Side chain replacements in a minibinder against a MaoC family dehydratase

A phenylalanine on a helix, close to the open edge of a β-sheet, is the landmark of this site on a MaoC family dehydratase from an unclassified Novosphingobium. A 92-residue minibinder is modelled against it. All structures and changes in binding described here are computed predictions, not measurements.

Target sequence: MAGRYFDQWQVGDTIAHEIRRTVTETDNLLFSTMTHNPQPLHIDAEAAKASEFGQILVNGTFTFALMVGLSVGDTTLGTLVANLGYDKLVMPAPVFIGDTMRATSEVVELRASKSRPDAGIVTFRHELINQRGEVVCRCLRSALLKISPDAA

Starting binder sequence: GEIVARVEMELDGDRRVSFELSDGELTPAERRRESRIMEELFAEMIARVFGPDDPVARAAIAELERAVRRGPRAFVAAAEEVTARLRAERAR

Structure prediction before any mutation:
């Protein structure tokens, strides 16, 4: 268990998450088909070859899910009540099969819960970064986190 | 419940600590406990931005600590005033 309670975060805290992950053909194809996304850019190599990208473009929603997943273990694992939402999701650069990803998280807002006396809201800025140092995905994630039992 | 007071401290880019006080959803004791927790987080932001030994930061933190002992509304009012003052300090 490696998540932190609400009262243990400070605005400006940053984490460079340790796990790196290479995106595979299986990842992209399975995710795209499981979620019923038939865009030829993601699943048809001949169509993708003819595109401006020249190769299969990895599904951006897989990229988003991977970014959040890489952050969980040392942000909210064991302390999360609920995810409240995501905002400002962008994909500033394309992702291709074979790209290796790492994630970072920064706390940008701390806010009291209006209705939960033992929880508060942390807003994280998450980024996913490829092997070339390019940000390929970014979002704000608002999480309702438990307050530690020892908080006064 | 409706929001009866709010404050947002933004001293360093788009980063912020915020607190909204509403009526009817929490007991007075729960609101006081919540405001004390938030006072600590506001103080930590001030200390991080200015340095924990900075005299301006220490005075601002002491002001917030005194206000939170008077109650959540006093805390919100003090935090608004402190935020405006600290923004002006950084602009110099």
């Amino acid at each position: 268990m490696a998540g932190r309670y609400f009262d243990q975060w400070q605005v400006g805290d940053t984490i460079a998450h340790e796990i790196r992950r290479t995106v595979t053909e299986t990842d992209n194809l399975l995710f795209s088909t499981m979620t019923h996304n038939p865009q030829p850019l993601h699943i048809d190599a001949e169509a993708a070859k003819a595109s401006e990208f020249g190769q299969i473009l990895v599904n951006g929603t897989f990229t988003f899910a991977l970014m959040v997943g890489l952050s969980v273990g040392d942000t909210t694992l064991g302390t999360l009540v609920a995810n409240l939402g995501y905002d400002k999701l962008v994909m500033p650069a394309p992702v291709f099969i074979g790209d290796t990803m790492r994630a970072t998280s920064e706390v940008v807002e701390l806010r009291a819960s209006k209705s939960r006396p033992d929880a508060g809201i942390v807003t994280f800025r998450h980024e996913l970064i490829n092997q070339r140092g390019e940000v390929v995905c970014r979002c704000l994630r608002s999480a309702l986190l438990k307050i530690s039992p020892d908080a006064a | 419940g409706e929001i009866v007071a709010r404050v947002e401290m933004e001293l360093d880019g788009d980063r912020r600590v915020s607190f909204e006080l509403s009526d009817g959803e929490l007991t007075p004791a729960e609101r006081r406990r919540e405001s004390r927790i938030m006072e600590e987080l506001f103080a930590e932001m001030i200390a991080r931005v200015f340095g924990p030994d900075d005299p301006v930061a220490r005075a601002a933190i002491a002001e917030l600590e005194r206000a939170v002992r008077r109650g959540p509304r006093a805390f919100v009012a003090a935090a608004e005033e402190v935020t405006a003052r600290l923004r002006a300090e950084r602009a110099r």

The binder's second strand pairs with the target strand at Val108 and Leu110, and the loop that follows lies against target Ser115 and Pro117. The binder's first helix runs from there past target Phe6 to Val11. Each design is made from the running best and compared with it, beginning with the starting binder.

What does L26F do in the binder's loop, where Leu26 rests against target Ser115 and Pro117? The design ranks worse. The binder cannot be placed with confidence, so the new contacts are unknown, but a rigid ring may fit this bend in the target less easily than leucine does.

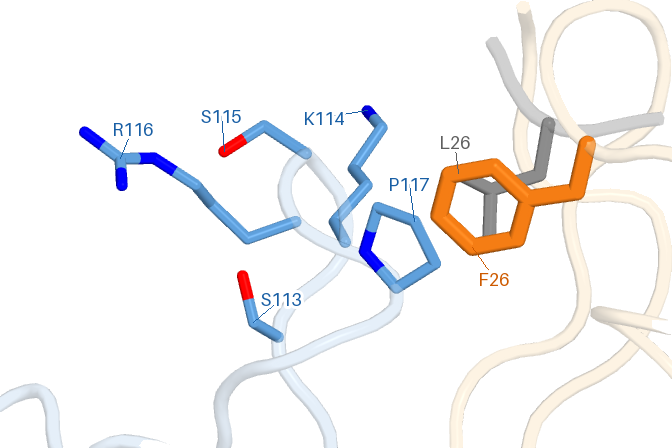
L26F beside target Ser115 and Pro117, with the old side chain in gray, the new one in orange and target residues in blue. Only one of the repeated predictions is pictured each time, with dashes for its possible hydrogen bonds; some don't hold up in repeat predictions, and the text doesn't count them.

What if neighboring charges on the first helix trade places through R33E+E34R? Binder Arg33 hydrogen bonds to the backbone of target Pro117 and Ala151, while Glu34 lies against target Ala112. The pair is predicted to be severely damaging and leaves no dependable model of the complex. Glutamate cannot donate hydrogen bonds as arginine does, which may matter, although the effects of the two replacements cannot be separated.

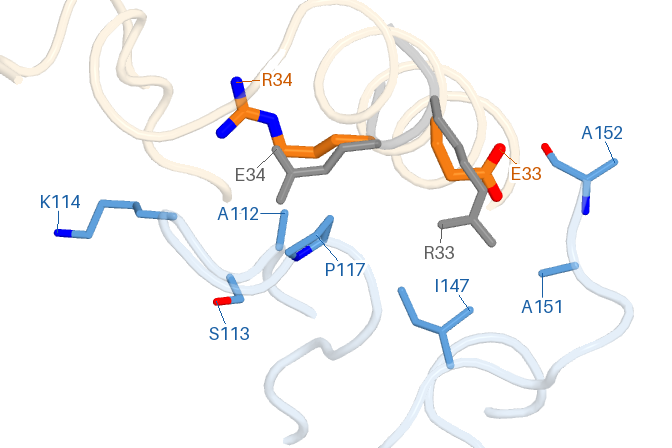
R33E+E34R laid onto the earlier design's pose, near target Ala112, Pro117, Ile147 and Ala151.

How does V17L fare on the second strand, where binder Val17 touches target Val11? It ranks far worse, and the binder's position becomes uncertain. Valine's β-branched shape favors strands, so leucine may support this one less well or take up too much room.

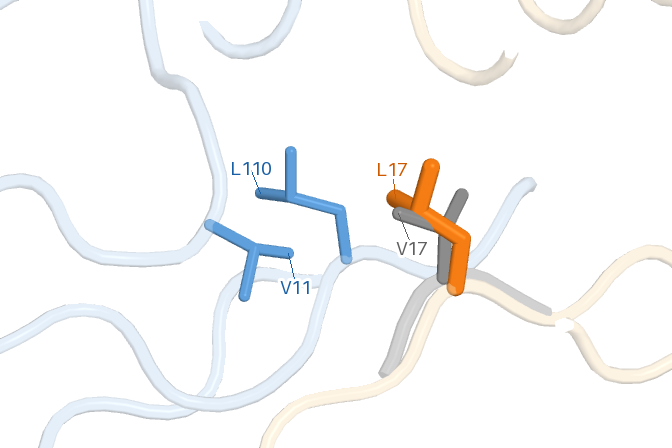
V17L with target Val11 and Leu110.

What comes of R16Y on the same strand? Binder Arg16 pairs its backbone with target Val108 and Leu110 and lies along target Glu109. Tyrosine is predicted to be very damaging, with no reliable arrangement to inspect. It has the same backbone groups to offer, so the likelier cost is in the side chain, perhaps the loss of positive charge beside Glu109.

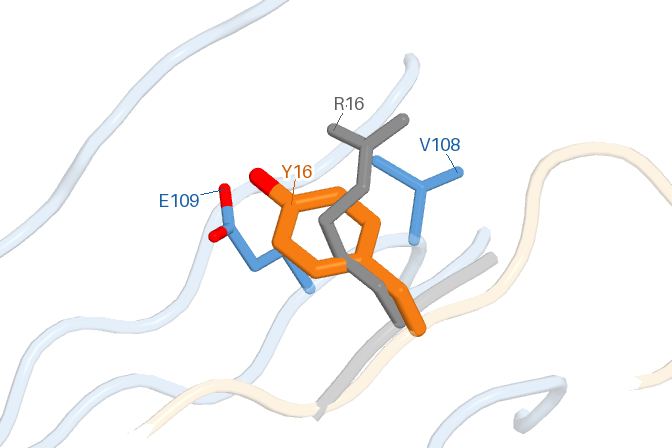
R16Y superimposed on the earlier design's pose, with target Val108 and Glu109.

Where does F19L rank, given that binder Phe19 sits against target Ala112? It ranks far worse than the running best, and its contacts cannot be read with confidence. A small alanine leaves space for a broad partner, which leucine may be too small to fill.

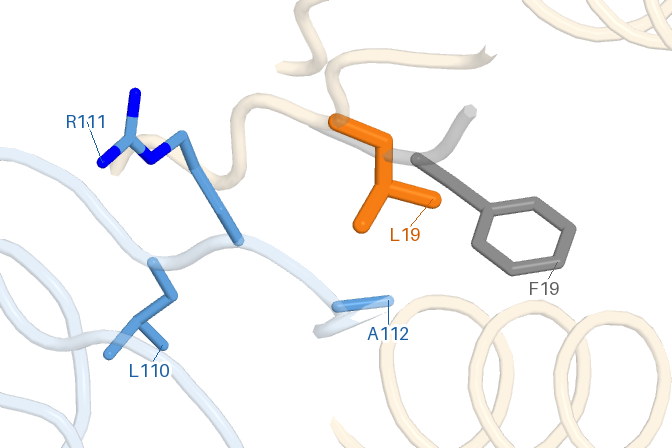
F19L with target Leu110, Arg111 and Ala112.

What about R16L, which puts an aliphatic side chain where the binder's arginine meets target Glu109? The predicted damage is large, and how the chains meet is left unresolved. Leucine offers nonpolar surface, as arginine's stem does, but that appears insufficient beside an acidic residue.

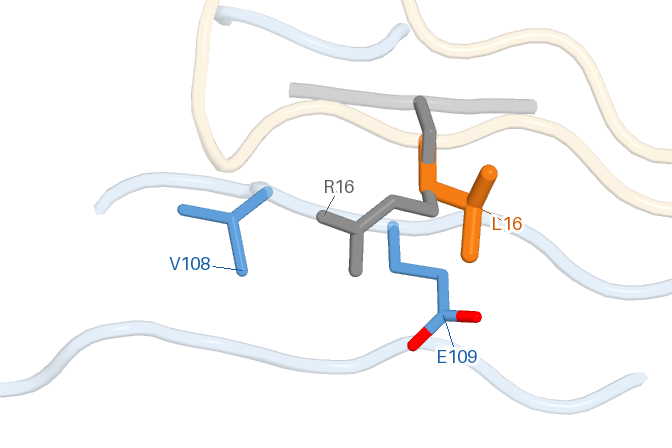
R16L with target Val108 and Glu109.

And R16N, with a short polar side chain in place of that same arginine next to target Glu109? This design also ranks far worse and has no trustworthy placement. Aromatic, aliphatic and neutral polar replacements all do badly, suggesting that the position depends on arginine's charge, its reach or both.

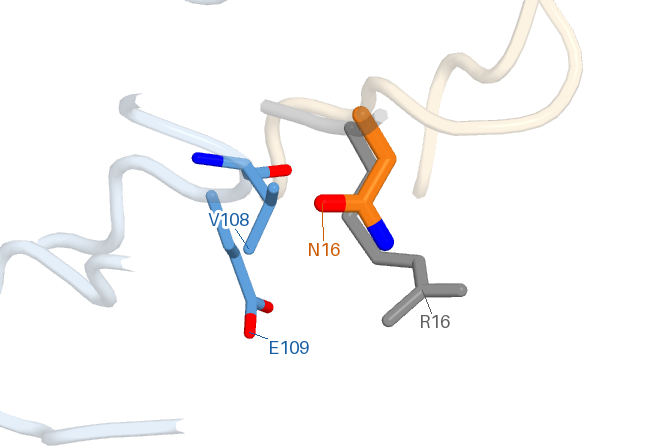
R16N laid onto the earlier design's pose, beside target Val108 and Glu109.

How does the first helix take E44H, where binder Glu44 leans on target Gln10? The replacement is predicted to be damaging, so the starting binder remains the running best. The complex is too uncertain to show why, though histidine's compact ring may be poorly shaped to lie along Gln10.

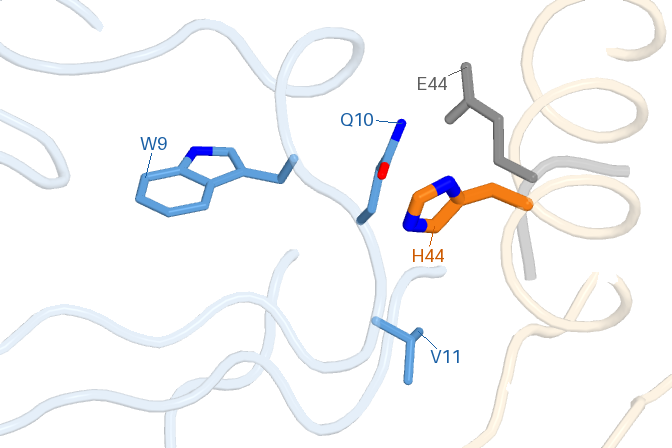
E44H with target Trp9, Gln10 and Val11.

What happens when E44R replaces that same glutamate beside target Gln10? The design ranks better and becomes the running best. Arg44 keeps the Gln10 contact and adds a hydrogen bond to the backbone of target Asp7, while binder Arg33 loses its bond to target Ala151. A long side chain tipped with hydrogen bond donors probably reaches a partner that neither glutamate nor histidine can use.

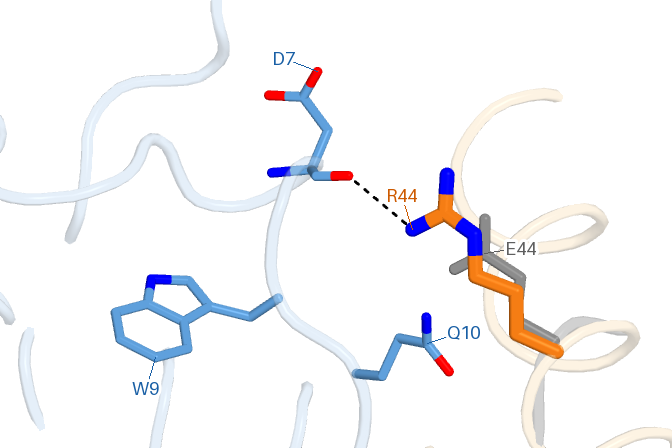
E44R with target Asp7, Trp9 and Gln10.

What is the effect of E40R, at a helix position where binder Glu40 has no lasting contact with the target? It is predicted to be advantageous and is carried forward. Arg40 only grazes target Ala152, which hardly explains the gain. A less negative helix may suit a surface that includes target Asp7.

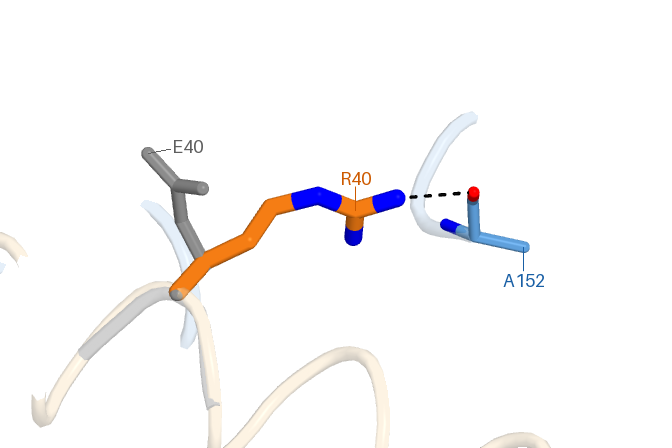
E40R with target Ala152.

How does E8K+M45Y compare? Binder Glu8, on the first strand, sits near the like charge of target Glu109, and Met45, on the first helix, just brushes target Val11. The design ranks better, and both replacements join the running best. Lys8 makes no consistent target contact, Tyr45 settles against Val11, and binder Glu20 regains a salt bridge to target Lys114. Relief of repulsion and fuller coverage of the valine are both plausible causes, and neither replacement can be credited alone.

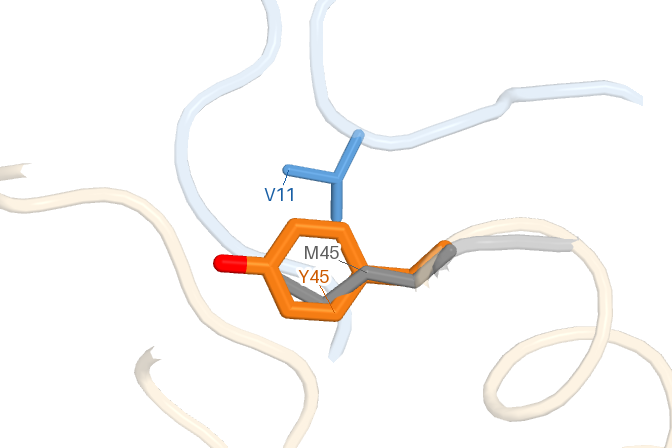
M45Y with target Val11.

What does L41F bring to the helix, where binder Leu41 nestles against target Phe6 and Leu110? It ranks worse, so leucine stays. Phe41 keeps both partners and also touches target Asp7, but binder Glu25 parts from target Ser115 and binder Ile37 from target Ala151. The larger ring may nudge the binder enough to loosen distant contacts.

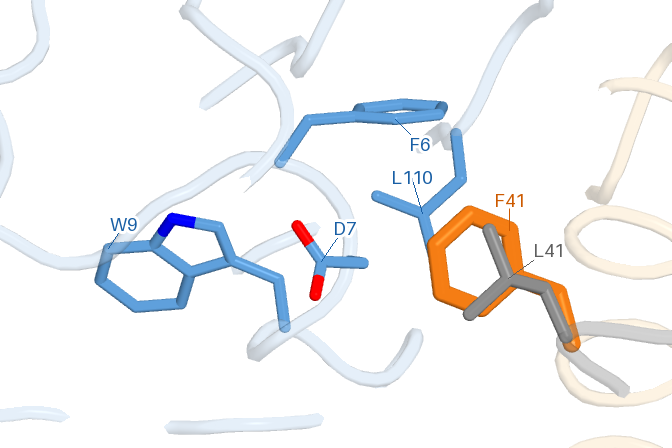
L41F with target Phe6, Asp7, Trp9 and Leu110.

What follows from E34M, where the binder's Glu34 lies against target Ala112? The replacement is predicted to be advantageous and is kept. Met34 retains Ala112 and extends to target Pro117 and Ile147. These form a nonpolar patch, which probably suits a flexible, uncharged side chain better than a charged one. That reading also fits the earlier design containing E34R, though its accompanying replacement clouds the comparison.

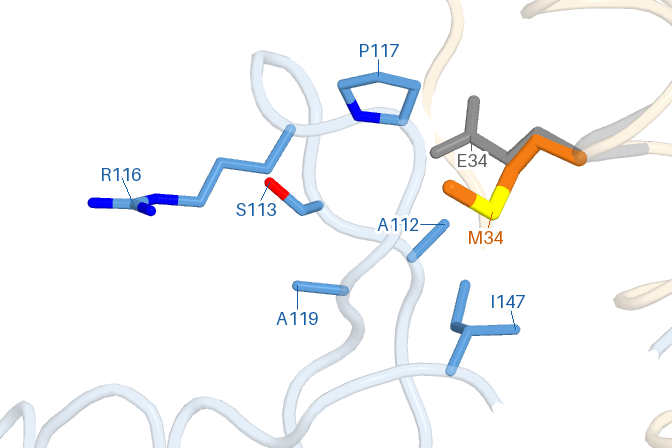
E34M with target Ala112, Pro117, Ala119 and Ile147.

How does I37W fare a helical turn away, where binder Ile37 touches target Ile147 and Ala151? It ranks far worse than the running best. Trp37 keeps Ile147 but leaves Ala151 for target Phe6 and Asp7. Binder Glu25 and Leu26 lose target Ser115, binder Arg15 loses target Val108, and binder Arg6 comes near the like charge of target Arg111. The bulky ring seems to shift the whole interface, at a cost that new contacts from binder Glu20 and Arg36 do not repay.

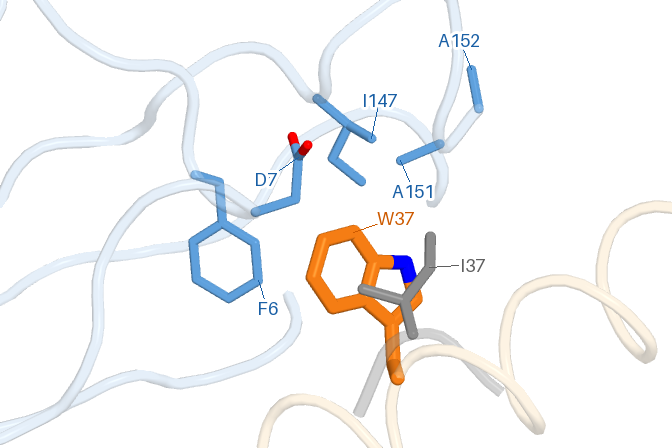
I37W with target Phe6, Asp7, Ile147 and Ala151.

What about R15F on the second strand? Binder Arg15 lies against target Val11 and Val108 and forms a salt bridge with Glu106, but is also close to the target's positive Arg125. Phenylalanine is predicted to be highly damaging and is not kept. It touches Val11 and Glu106 without the salt bridge or the Val108 contact, and among other shifts binder Ser18 loses its hydrogen bond to target Glu109. The charge pair is probably worth more than any relief from Arg125.

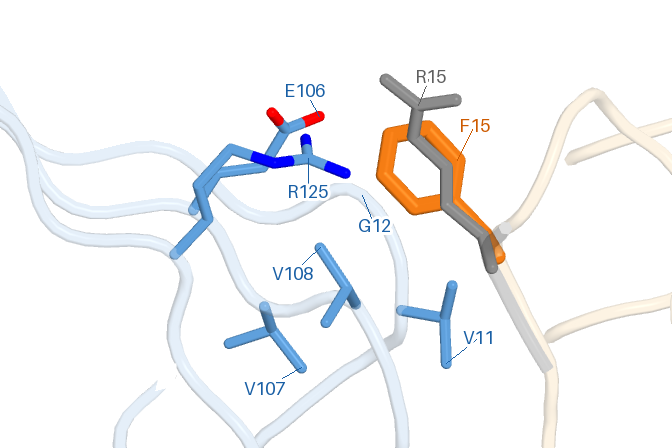
R15F with target Val11, Glu106, Val108 and Arg125.

How does R48K compare, given that binder Arg48 on the first helix hydrogen bonds to the backbone of target Val11, touches Gly12 and forms a salt bridge with Asp13? It is predicted to be tolerated, ranking about the same, and the running best keeps arginine. Lys48 rests against Val11 and Gly12 without either polar interaction, and binder Arg15 loses touch with target Val108. Those polar bonds may add little here, perhaps because water competes for them.

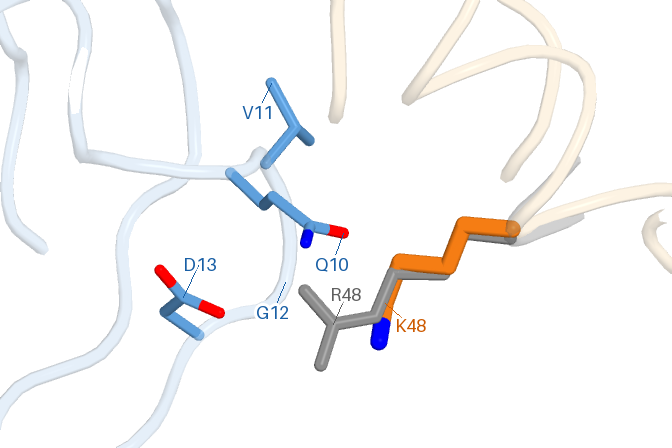
R48K with target Gln10, Val11, Gly12 and Asp13.

Which design ranks best overall? It is the one carrying E8K+E34M+E40R+E44R+M45Y, which ranks far better than the start and has a confidently predicted interface.

Final binder sequence: GEIVARVKMELDGDRRVSFELSDGELTPAERRRMSRIMERLFARYIARVFGPDDPVARAAIAELERAVRRGPRAFVAAAEEVTARLRAERAR

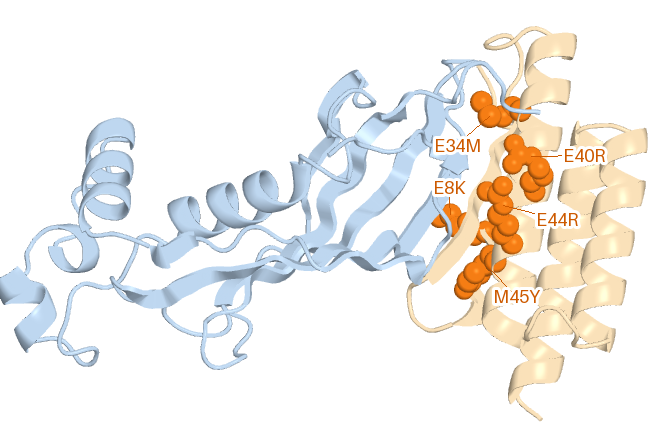
The whole final complex, with the target in pale blue, the binder in pale orange and the side chains that differ from the start as orange spheres.

What, then, does this target want from a binder? The predictions favor a strand whose backbone pairs with target Val108, Leu110 and Ala112 through binder positions 16 and 18. Along it they prefer arginines at 15 and 16, facing target Glu106 and Glu109, a compact valine at 17 and an aromatic ring at 19. In the following loop they favor leucine at 26, against target Ser115 and Pro117.

On the binder's helix, the predictions favor medium-sized nonpolar side chains: Met34 and Ile37 by target Ile147, and Leu41, alongside the untested Met38, on target Phe6. Position 44 does best with a long hydrogen bond donor that reaches the backbone of target Asp7. Arginine is preferred to glutamate at 40, Lys8 and Tyr45 are favored as a pair, and 48 accepts arginine or lysine. The predictions argue against swapping the starting charges at 33 and 34, putting leucine at 17 or 19, removing the charge at 15 or 16, and placing aromatic bulk at 26, 37 or 41, even where the larger side chain picks up new local contacts.